# Antibody Fv substitutions against a YbaB/EbfC family protein

The target was a YbaB/EbfC family nucleoid-associated protein from Glycomycetaceae, possibly a single domain of it. The site spanned its N-terminal helix, a later helix and nearby loops. All structures were computed, and every effect on binding described here came from a calculated interface score rather than an experiment.

Target: MSSEMDFKQQFQQQSRQVEEIAKSVEAEVSSDDSAVRVIVGAGGSIKDMELTHRAFQKSGAELGELIVDTLRKAERRVQEEMSSRMSEVFGRTISPDDLGRRPQDD

Starting Fv: VH: EVQLQQSGAELARPGASVKLSCKASGYYFIFYFMQWVKQRPGQGLEWIGAIFPLNGNTRYIQNFKGKATLTADKSSSTAYMQLSSLASEDSAVYYCARTPGSSYFGGLAYWGQGTSVTVSS VL: DIVMTQSPASLSMAIGEKVTIRCITSTDVESYLNWYQQKPGEPPKLLISEATTLQPGVPSRFSSSGYGTDFVFTIENMLSEDVADYYCLQSNSEEFTFGGGTKLEIK

Predicted starting complex, target first:
């Protein structure tokens, strides 16, 4: 009886699921006024950003702050979705805080 | 970019304990094994063990059972190795390392800079 | 415990020559055999994973082959920058094992 074989097979399966989830999880978030819309993936990668005409009615400082806030909302949504799907993979509760603070320090 | 930042050099007396740290960034810390490697001056590499931070499960090679204790703090993305009952043969550089991807079996791709431990009387 | 026999322990080669390092395992490790380069004062660097997979940024003059228990690491056309220690690592089990290392020098 080999626990090493069980460990290898279980870890390989879970590793594939982690990679699939990390590749597929995204969050699309718009600012309240629809001036900014972003799509953020796992690790905080920015997949898309759209600025509407309303964005260009703002000062540079106002727009910069709004972009940062919108990205933070999207990143939080990604963390929550990652947490939920990873909890299913590992059969235990994984909170967004368990995922760490800066997954996109590339 | 995956980065592993290790704690600074340690000077200890025989019989003492030290706790080394390895702070990870650039990836989701809890889903990857963190592994530890010893290298005495002018000697080869010696694998110590691994920890899976999600659940705290550990693996140790026999020679380090009772000598090394691996732990992890999920909230700070930091892995720790405590070395107990230090002796002269524990004087070495200790590395933390991670696999290239989520696969445990793909080797050790990302390495910390190493922490020097010197045990002297 | 898996015994890893790495040979030779040291090797002196001239620039442009072919370097060959062998790693023999006491048990079948399938393709889970990895190769590392280490220069003084630096951590090891992974060159080849899982017997044959060249890591990003590693020059194509490095290669490896093997399966099971007998593995060969090769440097075509040695350069002065290849002076280093080289290690094999088996990663097929829950506990990993390094080979004893090969010190590569210029003749």
């Amino acid at each position: 009886m080999s626990s090493e074989m069980d460990f290898k097979q279980q870890f390989q399966q879970q590793s594939r699921q982690v990679e699939e989830i990390a590749k597929s999880v995204e969050a699309e978030v718009s600012s309240d006024d629809s001036a900014v819309r972003v799509i953020v993936g796992a690790g905080g990668s920015i997949k898309d950003m759209e600025l509407t005409h309303r964005a260009f009615q703002k000062s540079g400082a106002e727009l910069g702050e709004l972009i940062v806030d919108t990205l933070r909302k999207a990143e939080r949504r990604v963390q929550e979705e990652m947490s939920s799907r990873m909890s299913e993979v590992f059969g235990r509760t994984i909170s967004p805080d368990d995922l760490g603070r800066r997954p996109q320090d590339d | 970019e995956v980065q592993l930042q290790q704690s600074g050099a340690e000077l200890a007396r025989p019989g003492a304990s030290v706790k080394l740290s390895c702070k990870a960034s650039g990836y989701y810390f809890i889903f990857y094994f963190m592994q530890w490697v010893k290298q005495r001056p002018g000697q080869g590499l010696e694998w110590i063990g691994a920890i899976f931070p999600l659940n705290g499960n550990t693996r140790y090679i026999q020679n380090f059972k009772g000598k090394a204790t691996l732990t992890a703090d999920k909230s700070s993305s930091t892995a720790y190795m405590q070395l107990s009952s230090l002796a002269s043969e524990d004087s070495a550089v200790y590395y933390c390392a991670r696999t290239p991807g989520s696969s445990y079996f793909g080797g050790l791709a990302y390495w910390g800079q190493g922490t020097s431990v010197t045990v002297s009387s | 415990d898996i015994v890893m026999t790495q040979s030779p322990a040291s090797l002196s080669m001239a620039i442009g020559e072919k370097v060959t390092i062998r790693c023999i395992t006491s048990t079948d490790v399938e393709s889970y055999l990895n190769w590392y380069q280490q220069k003084p004062g630096e951590p090891p660097k992974l060159l080849i994973s899982e017997a044959t997979t060249l890591q990003p940024g590693v020059p194509s003059r490095f290669s490896s082959s093997g399966y099971g228990t007998d593995f060969v690491f090769t440097i075509e056309n040695m350069l002065s920058e290849d002076v280093a220690d080289y290690y094999c690592l088996q990663s097929n089990s829950e506990e990993f094992t390094f080979g004893g290392g090969t010190k590569l020098e210029i003749k």

Numbering is sequential along each chain, not by an antibody scheme. Antibody residues are marked VH or VL; unmarked residues are the target's. At the start, CDR-H3 and VL faced the N-terminal helix from Phe7 to Glu19, while CDR-H1 and CDR-H2 covered a largely hydrophobic patch including Met82, Met86, Phe90, Ile94 and Leu99. Each trial was made from, and compared with, the template: the best design so far.

## Trial 1: VH N55D + S103F

VH Asn55 in CDR-H2 grazed Arg92, and VH Ser103 in CDR-H3 lay just within reach of Phe11 and Ser15. The pair was predicted to bind better and became the template. VH Phe103 rested against Phe11 and Gln12, its backbone hydrogen-bonding to Ser15, while VH Asp55 stayed marginal. Covering Phe11 plausibly outweighed a lost salt bridge from VL Glu30 to Lys8, though neither substitution was tested alone.

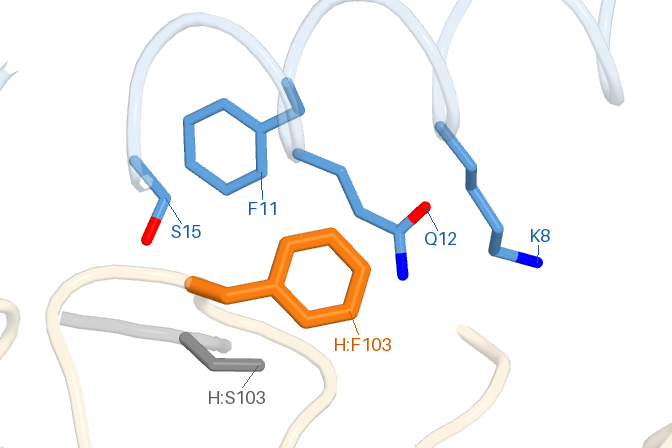
VH S103F near Phe11, Gln12 and Ser15, with the old side chain gray, the new one orange and target residues blue. In every panel, a dashed line is a polar contact in that particular model; the description keeps to bonds found in a majority of the models.

## Trial 2: VH F103E

This substitution put an acid in place of the ring that met Phe11 and Gln12. Predicted affinity fell, and the template stayed. VH Glu103 hydrogen-bonded to Gln12 and the Lys8 salt bridge returned, but this position no longer covered Phe11. The added polar contacts apparently could not replace that nonpolar burial.

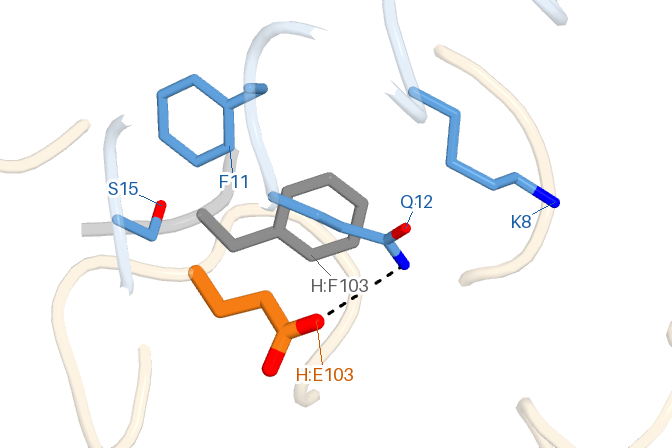
VH F103E beside Lys8, Phe11, Gln12 and Ser15.

## Trial 3: VH F31P + D55N

VH Phe31 in CDR-H1 nestled among Met86, Phe90, Ile94 and Leu99; VH Asp55 skimmed Arg92. The calculation strongly disfavored the pair, which was dropped. The Fv shifted, and VH Pro31 reached Val18, Met86 and Phe90 but not Ile94 or Leu99. Proline's small ring and constrained backbone were the likelier cause, as VH Asn55 remained peripheral.

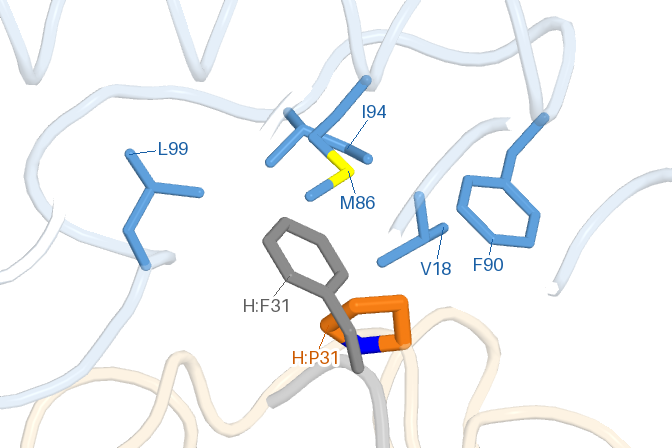
VH F31P among Val18, Met86, Phe90, Ile94 and Leu99.

## Trial 4: VH Y28R + Y32R

In CDR-H1, VH Tyr28 lay against Met82 and Leu99 and hydrogen-bonded to the Gly43 backbone, while VH Tyr32 hydrogen-bonded to Glu19. The double arginine variant was far inferior by the score and was discarded. Its placement on the target was too uncertain to assign new contacts, so any explanation, such as the cost of charge beside a hydrophobic patch, remained a guess.

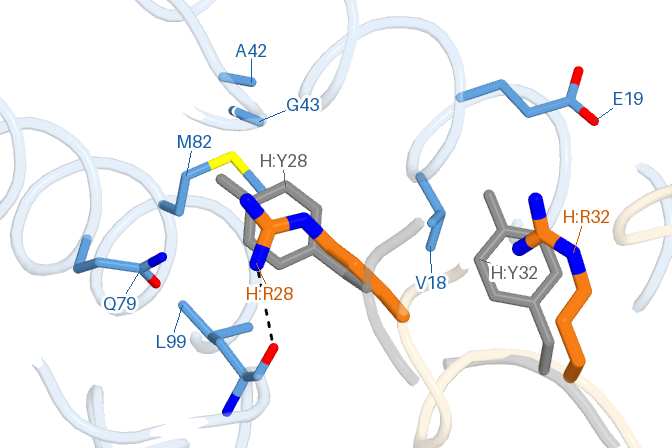
VH Y28R + Y32R with Glu19, Gly43, Met82 and Leu99.

## Trial 5: VH F31L + S102Y

VH Phe31 occupied the hydrophobic patch, and VH Ser102 in CDR-H3 hydrogen-bonded to Ser15 and Glu19. The variant was expected to be a weaker binder and was not kept. VH Leu31 lost Ile94. VH Tyr102 spread across Phe11, Gln14, Ser15, Val18 and Phe90 and hydrogen-bonded to Gln14, but gave up the serine's bonds. Either loss could have outweighed the broader contact.

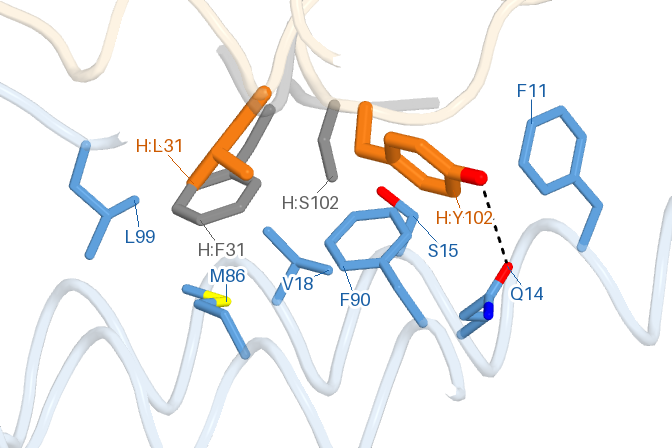
VH F31L + S102Y near Phe11, Gln14, Ser15, Met86 and Phe90.

## Trial 6: VH S102F + F103I

These neighbors shared the N-terminal helix, VH Ser102 bonding to Ser15 and Glu19 and VH Phe103 covering Phe11 and Gln12. The result was predicted to bind worse, leaving the template unchanged. VH Phe102 met Val18, Glu19 and Ala22, and VH Ile103 met Phe11, Gln14, Ser15 and Phe90. Glu19 lost its hydrogen bonds from both VH position 102 and VH Tyr32, probably a poor trade for a carboxylate.

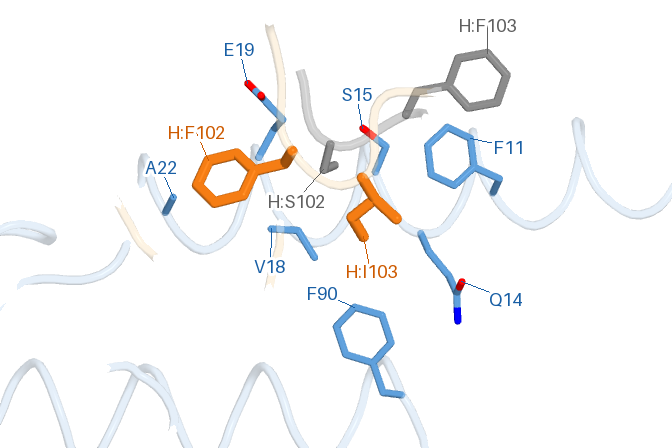
VH S102F + F103I along Phe11, Ser15, Val18, Glu19 and Ala22.

## Trial 7: VH Y28R + S102M

Both old residues offered a hydroxyl, VH Tyr28 to the Gly43 backbone and VH Ser102 to Ser15 and Glu19. Predicted affinity dropped, and neither substitution was retained. VH Arg28 left Met82 and Leu99 for Pro103. VH Met102 touched Ser15 and Val18 without hydrogen bonding, and VH Tyr32 again lost Glu19. Both sites seemed to suffer, in unknown proportion.

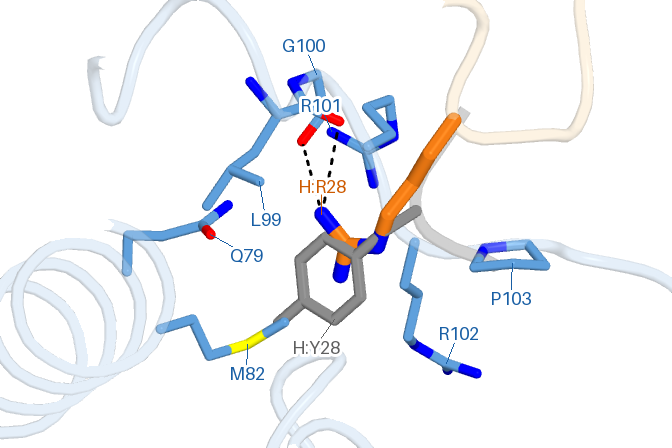
VH Y28R with Met82, Leu99 and Pro103.

## Trial 8: VH Y28N + L54F

VH Tyr28 spanned Gly43, Met82 and Leu99, and VH Leu54 in CDR-H2 leaned on Phe90, Arg92 and Ile94. The pair was heavily disfavored by the calculation and set aside. VH Phe54 kept the leucine's partners, whereas VH Asn28 only brushed Met82 and Leu99. Asparagine was probably too short and polar for that spot, although a cost from the bulkier VH Phe54 could not be excluded.

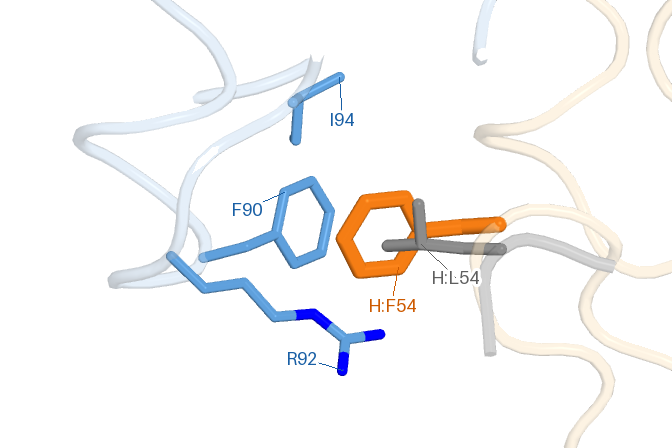
VH L54F beside Phe90, Arg92 and Ile94.

## Trial 9: VH Y104F

VH Tyr104 in CDR-H3 sat against Phe11, and the substitution removed only its hydroxyl. Predicted affinity was essentially unchanged, so the template was kept. VH Phe104 made the same contact, suggesting that the hydroxyl added little.

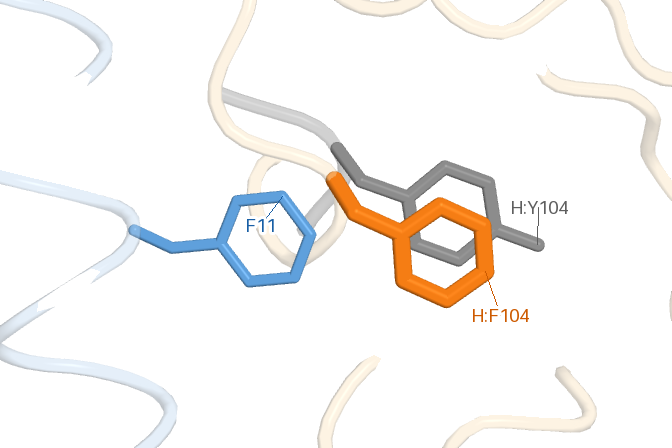
VH Y104F next to Phe11.

## Trial 10: VH Y28M + F33D

Two CDR-H1 rings were replaced: VH Tyr28, at Gly43, Met82 and Leu99, and VH Phe33, at Phe11. The variant was predicted to bind much worse and went no further. VH Met28 found Ala22, Met82 and Met86 but lost Leu99 and the Gly43 hydrogen bond. VH Asp33 had no stable partner. Uncovering Phe11 and placing a charge nearby likely added to the loss.

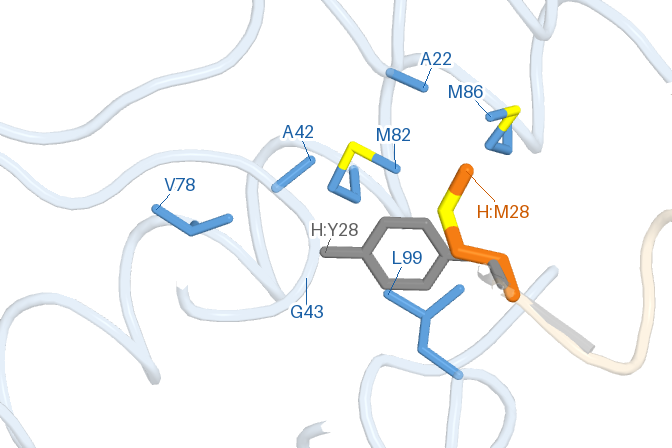
VH Y28M among Ala22, Gly43, Met82, Met86 and Leu99.

## Trial 11: VH I30T + D55Y

VH Ile30 in CDR-H1 rested on Asp98 in the target's C-terminal tail, and VH Asp55 hardly reached Arg92. The pair was superior by the score and became the template. VH Thr30 hydrogen-bonded to the backbone of Asp98, Leu99 and Gly100, and VH Tyr55 lay against Arg92. VH Phe29 gained a backbone hydrogen bond with Gly100, and VH Tyr28 reached Arg101. The hydroxyl may have secured the tail while the ring offered arginine a flat surface; their contributions were not separated.

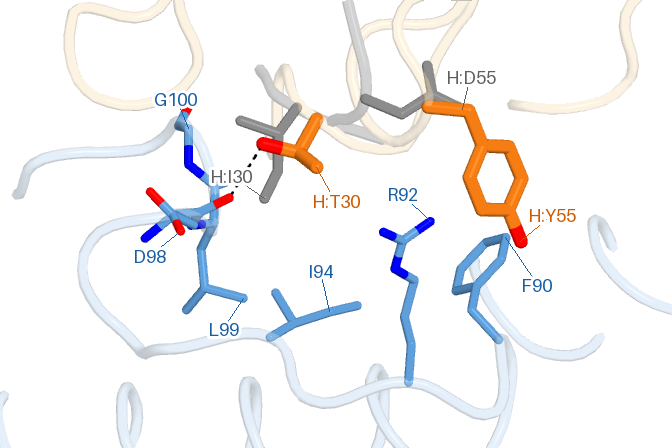
VH I30T + D55Y with Arg92, Asp98, Leu99 and Gly100.

## Trial 12: VH T30N + VL S93D

VH Thr30 bonded to the tail backbone, while VL Ser93 in CDR-L3 grazed Glu4. Predicted affinity fell sharply, and the template stood. The Fv moved, VH Asn30 kept a hydrogen bond only to Asp98, and the neighboring contacts with Gly100 and Arg101 vanished. Asparagine probably lacked threonine's geometry. VL Asp93 made no lasting contact and may also have been repelled by Glu4.

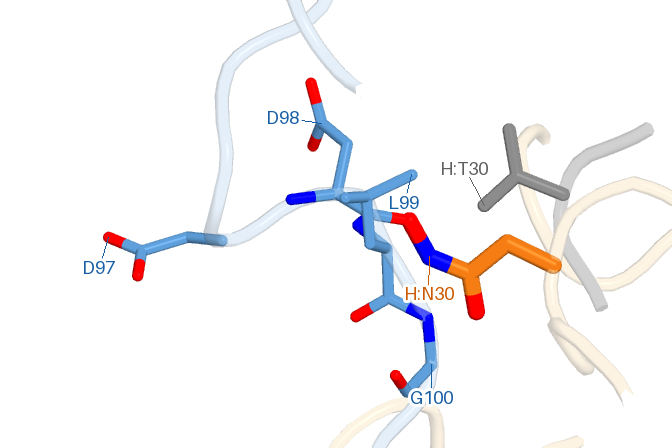
VH T30N beside Asp98, Leu99 and Gly100.

## Trial 13: VH F33N + F103Y

VH Phe33 and VH Phe103 both touched Phe11, the latter also Gln12. This variant was expected to be a much weaker binder and was dropped. VH Tyr103 preserved the earlier contacts, but VH Asn33 disengaged, and CDR-H1 lost Gly100 and Arg101. As with aspartate, removing the ring at VH position 33 looked costly, though it was never changed alone.

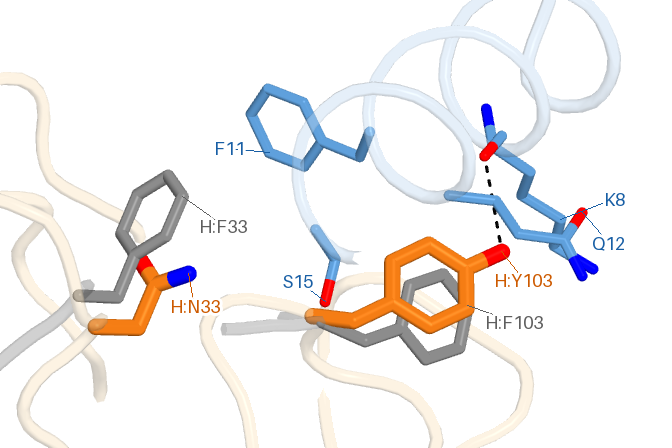
VH F33N + F103Y near Phe11, Gln12 and Ser15.

## Trial 14: VH Y55D + VL E94P

VH Tyr55 lay along Arg92, and VL Glu94 in CDR-L3 made only glancing contact with Phe7. The calculation disfavored the pair, and it was not adopted. VH Asp55 scarcely met Arg92 despite its opposite charge, and VL Pro94 had no consistent partner. The Gly100 and Arg101 contacts disappeared even with VH Thr30 present, hinting that VH Tyr55 supported them, unless the proline was responsible.

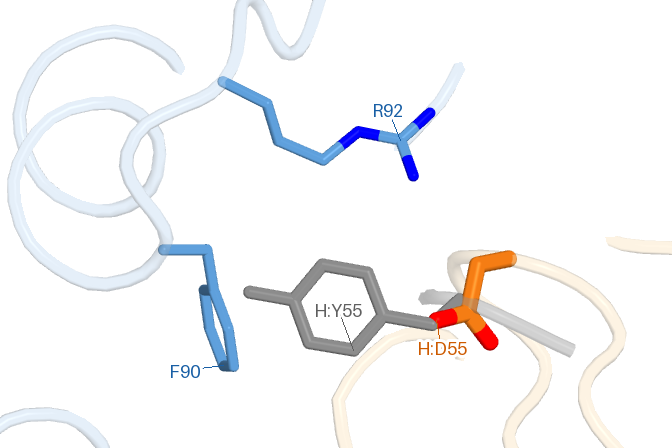
VH Y55D near Phe90 and Arg92.

## Trial 15: VH G101T

VH Gly101 in CDR-H3 sat at the edge of contact with Glu19. Predicted affinity rose, and the variant became the template. VH Thr101 pressed against Glu19, while VH Ser102 lost some close contact with Ser15 but kept its hydrogen bonds. Threonine probably filled a small gap and may have stiffened the loop.

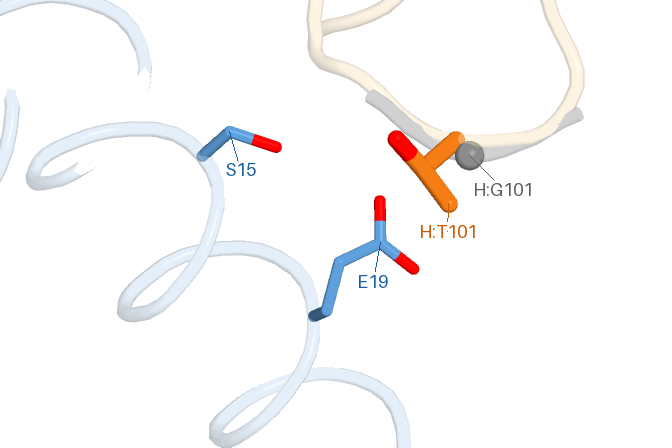
VH G101T beside Ser15 and Glu19.

## Trial 16: VH Y28I

VH Tyr28 now touched Ala42, Met82, Leu99 and Arg101 and still hydrogen-bonded to the Gly43 backbone. Isoleucine was markedly inferior by the score and was not kept. VH Ile28 retained only Met82, and CDR-H1 lost its bonds to Gly100 and Arg101; a new salt bridge from VH Lys74 to Asp98 did not compensate. This lone substitution suggested that hydrophobicity was insufficient without tyrosine's reach, ring or hydroxyl.

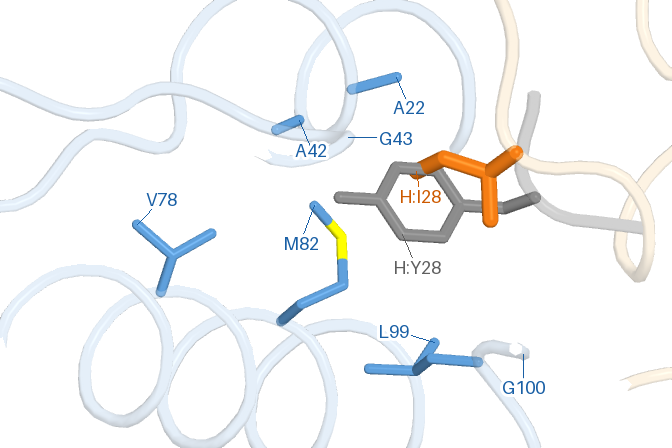
VH Y28I among Ala42, Gly43, Met82, Leu99 and Gly100.

## Final design: VH I30T + N55Y + G101T + S103F

The best design came from trial 15. It had a confidently modelled interface and was predicted to bind far better than the starting Fv.

Final Fv: VH: EVQLQQSGAELARPGASVKLSCKASGYYFTFYFMQWVKQRPGQGLEWIGAIFPLYGNTRYIQNFKGKATLTADKSSSTAYMQLSSLASEDSAVYYCARTPTSFYFGGLAYWGQGTSVTVSS VL: DIVMTQSPASLSMAIGEKVTIRCITSTDVESYLNWYQQKPGEPPKLLISEATTLQPGVPSRFSSSGYGTDFVFTIENMLSEDVADYYCLQSNSEEFTFGGGTKLEIK

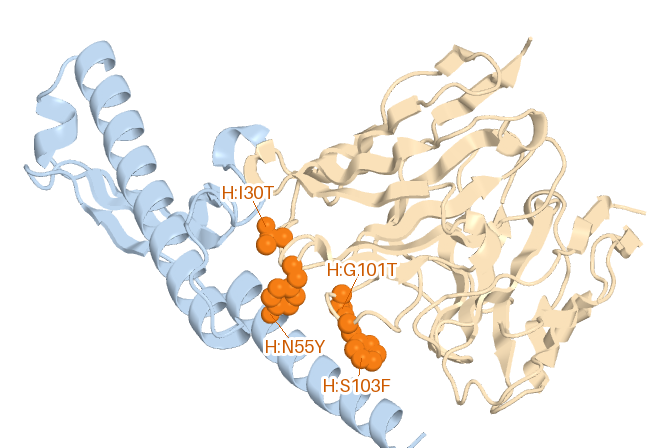
The final complex, with the target pale blue, the Fv pale orange and side chains that differ from the start as orange spheres.

## What the predictions favored

On the N-terminal helix, the predictions favored aromatic cover for Phe11 from VH positions 33, 103 and 104, with Phe and Tyr about equal at 104. Ser15 and Glu19 suited small hydroxyl-bearing residues, VH Thr101 and VH Ser102, with VH Tyr32 also bonding to Glu19. VH Phe105, VL Tyr32 and VL Asn92 contacted the Phe7 and Lys8 end but were never varied.

Across the hydrophobic patch and tail, the favored set was VH Tyr28 linking Gly43 to Met82 and Leu99, VH Phe31 and VH Leu54 around Phe90 and Ile94, VH Thr30 bonding to the tail backbone, and VH Tyr55 against Arg92.

The predictions argued against replacing VH Tyr28, shrinking VH Phe31, putting Asp or Asn at VH position 33 or Glu at 103, and placing bulky residues at VH position 102. Only the preferences at VH positions 28, 101, 103 and 104 had support from single substitutions; the others were inferred from pairs.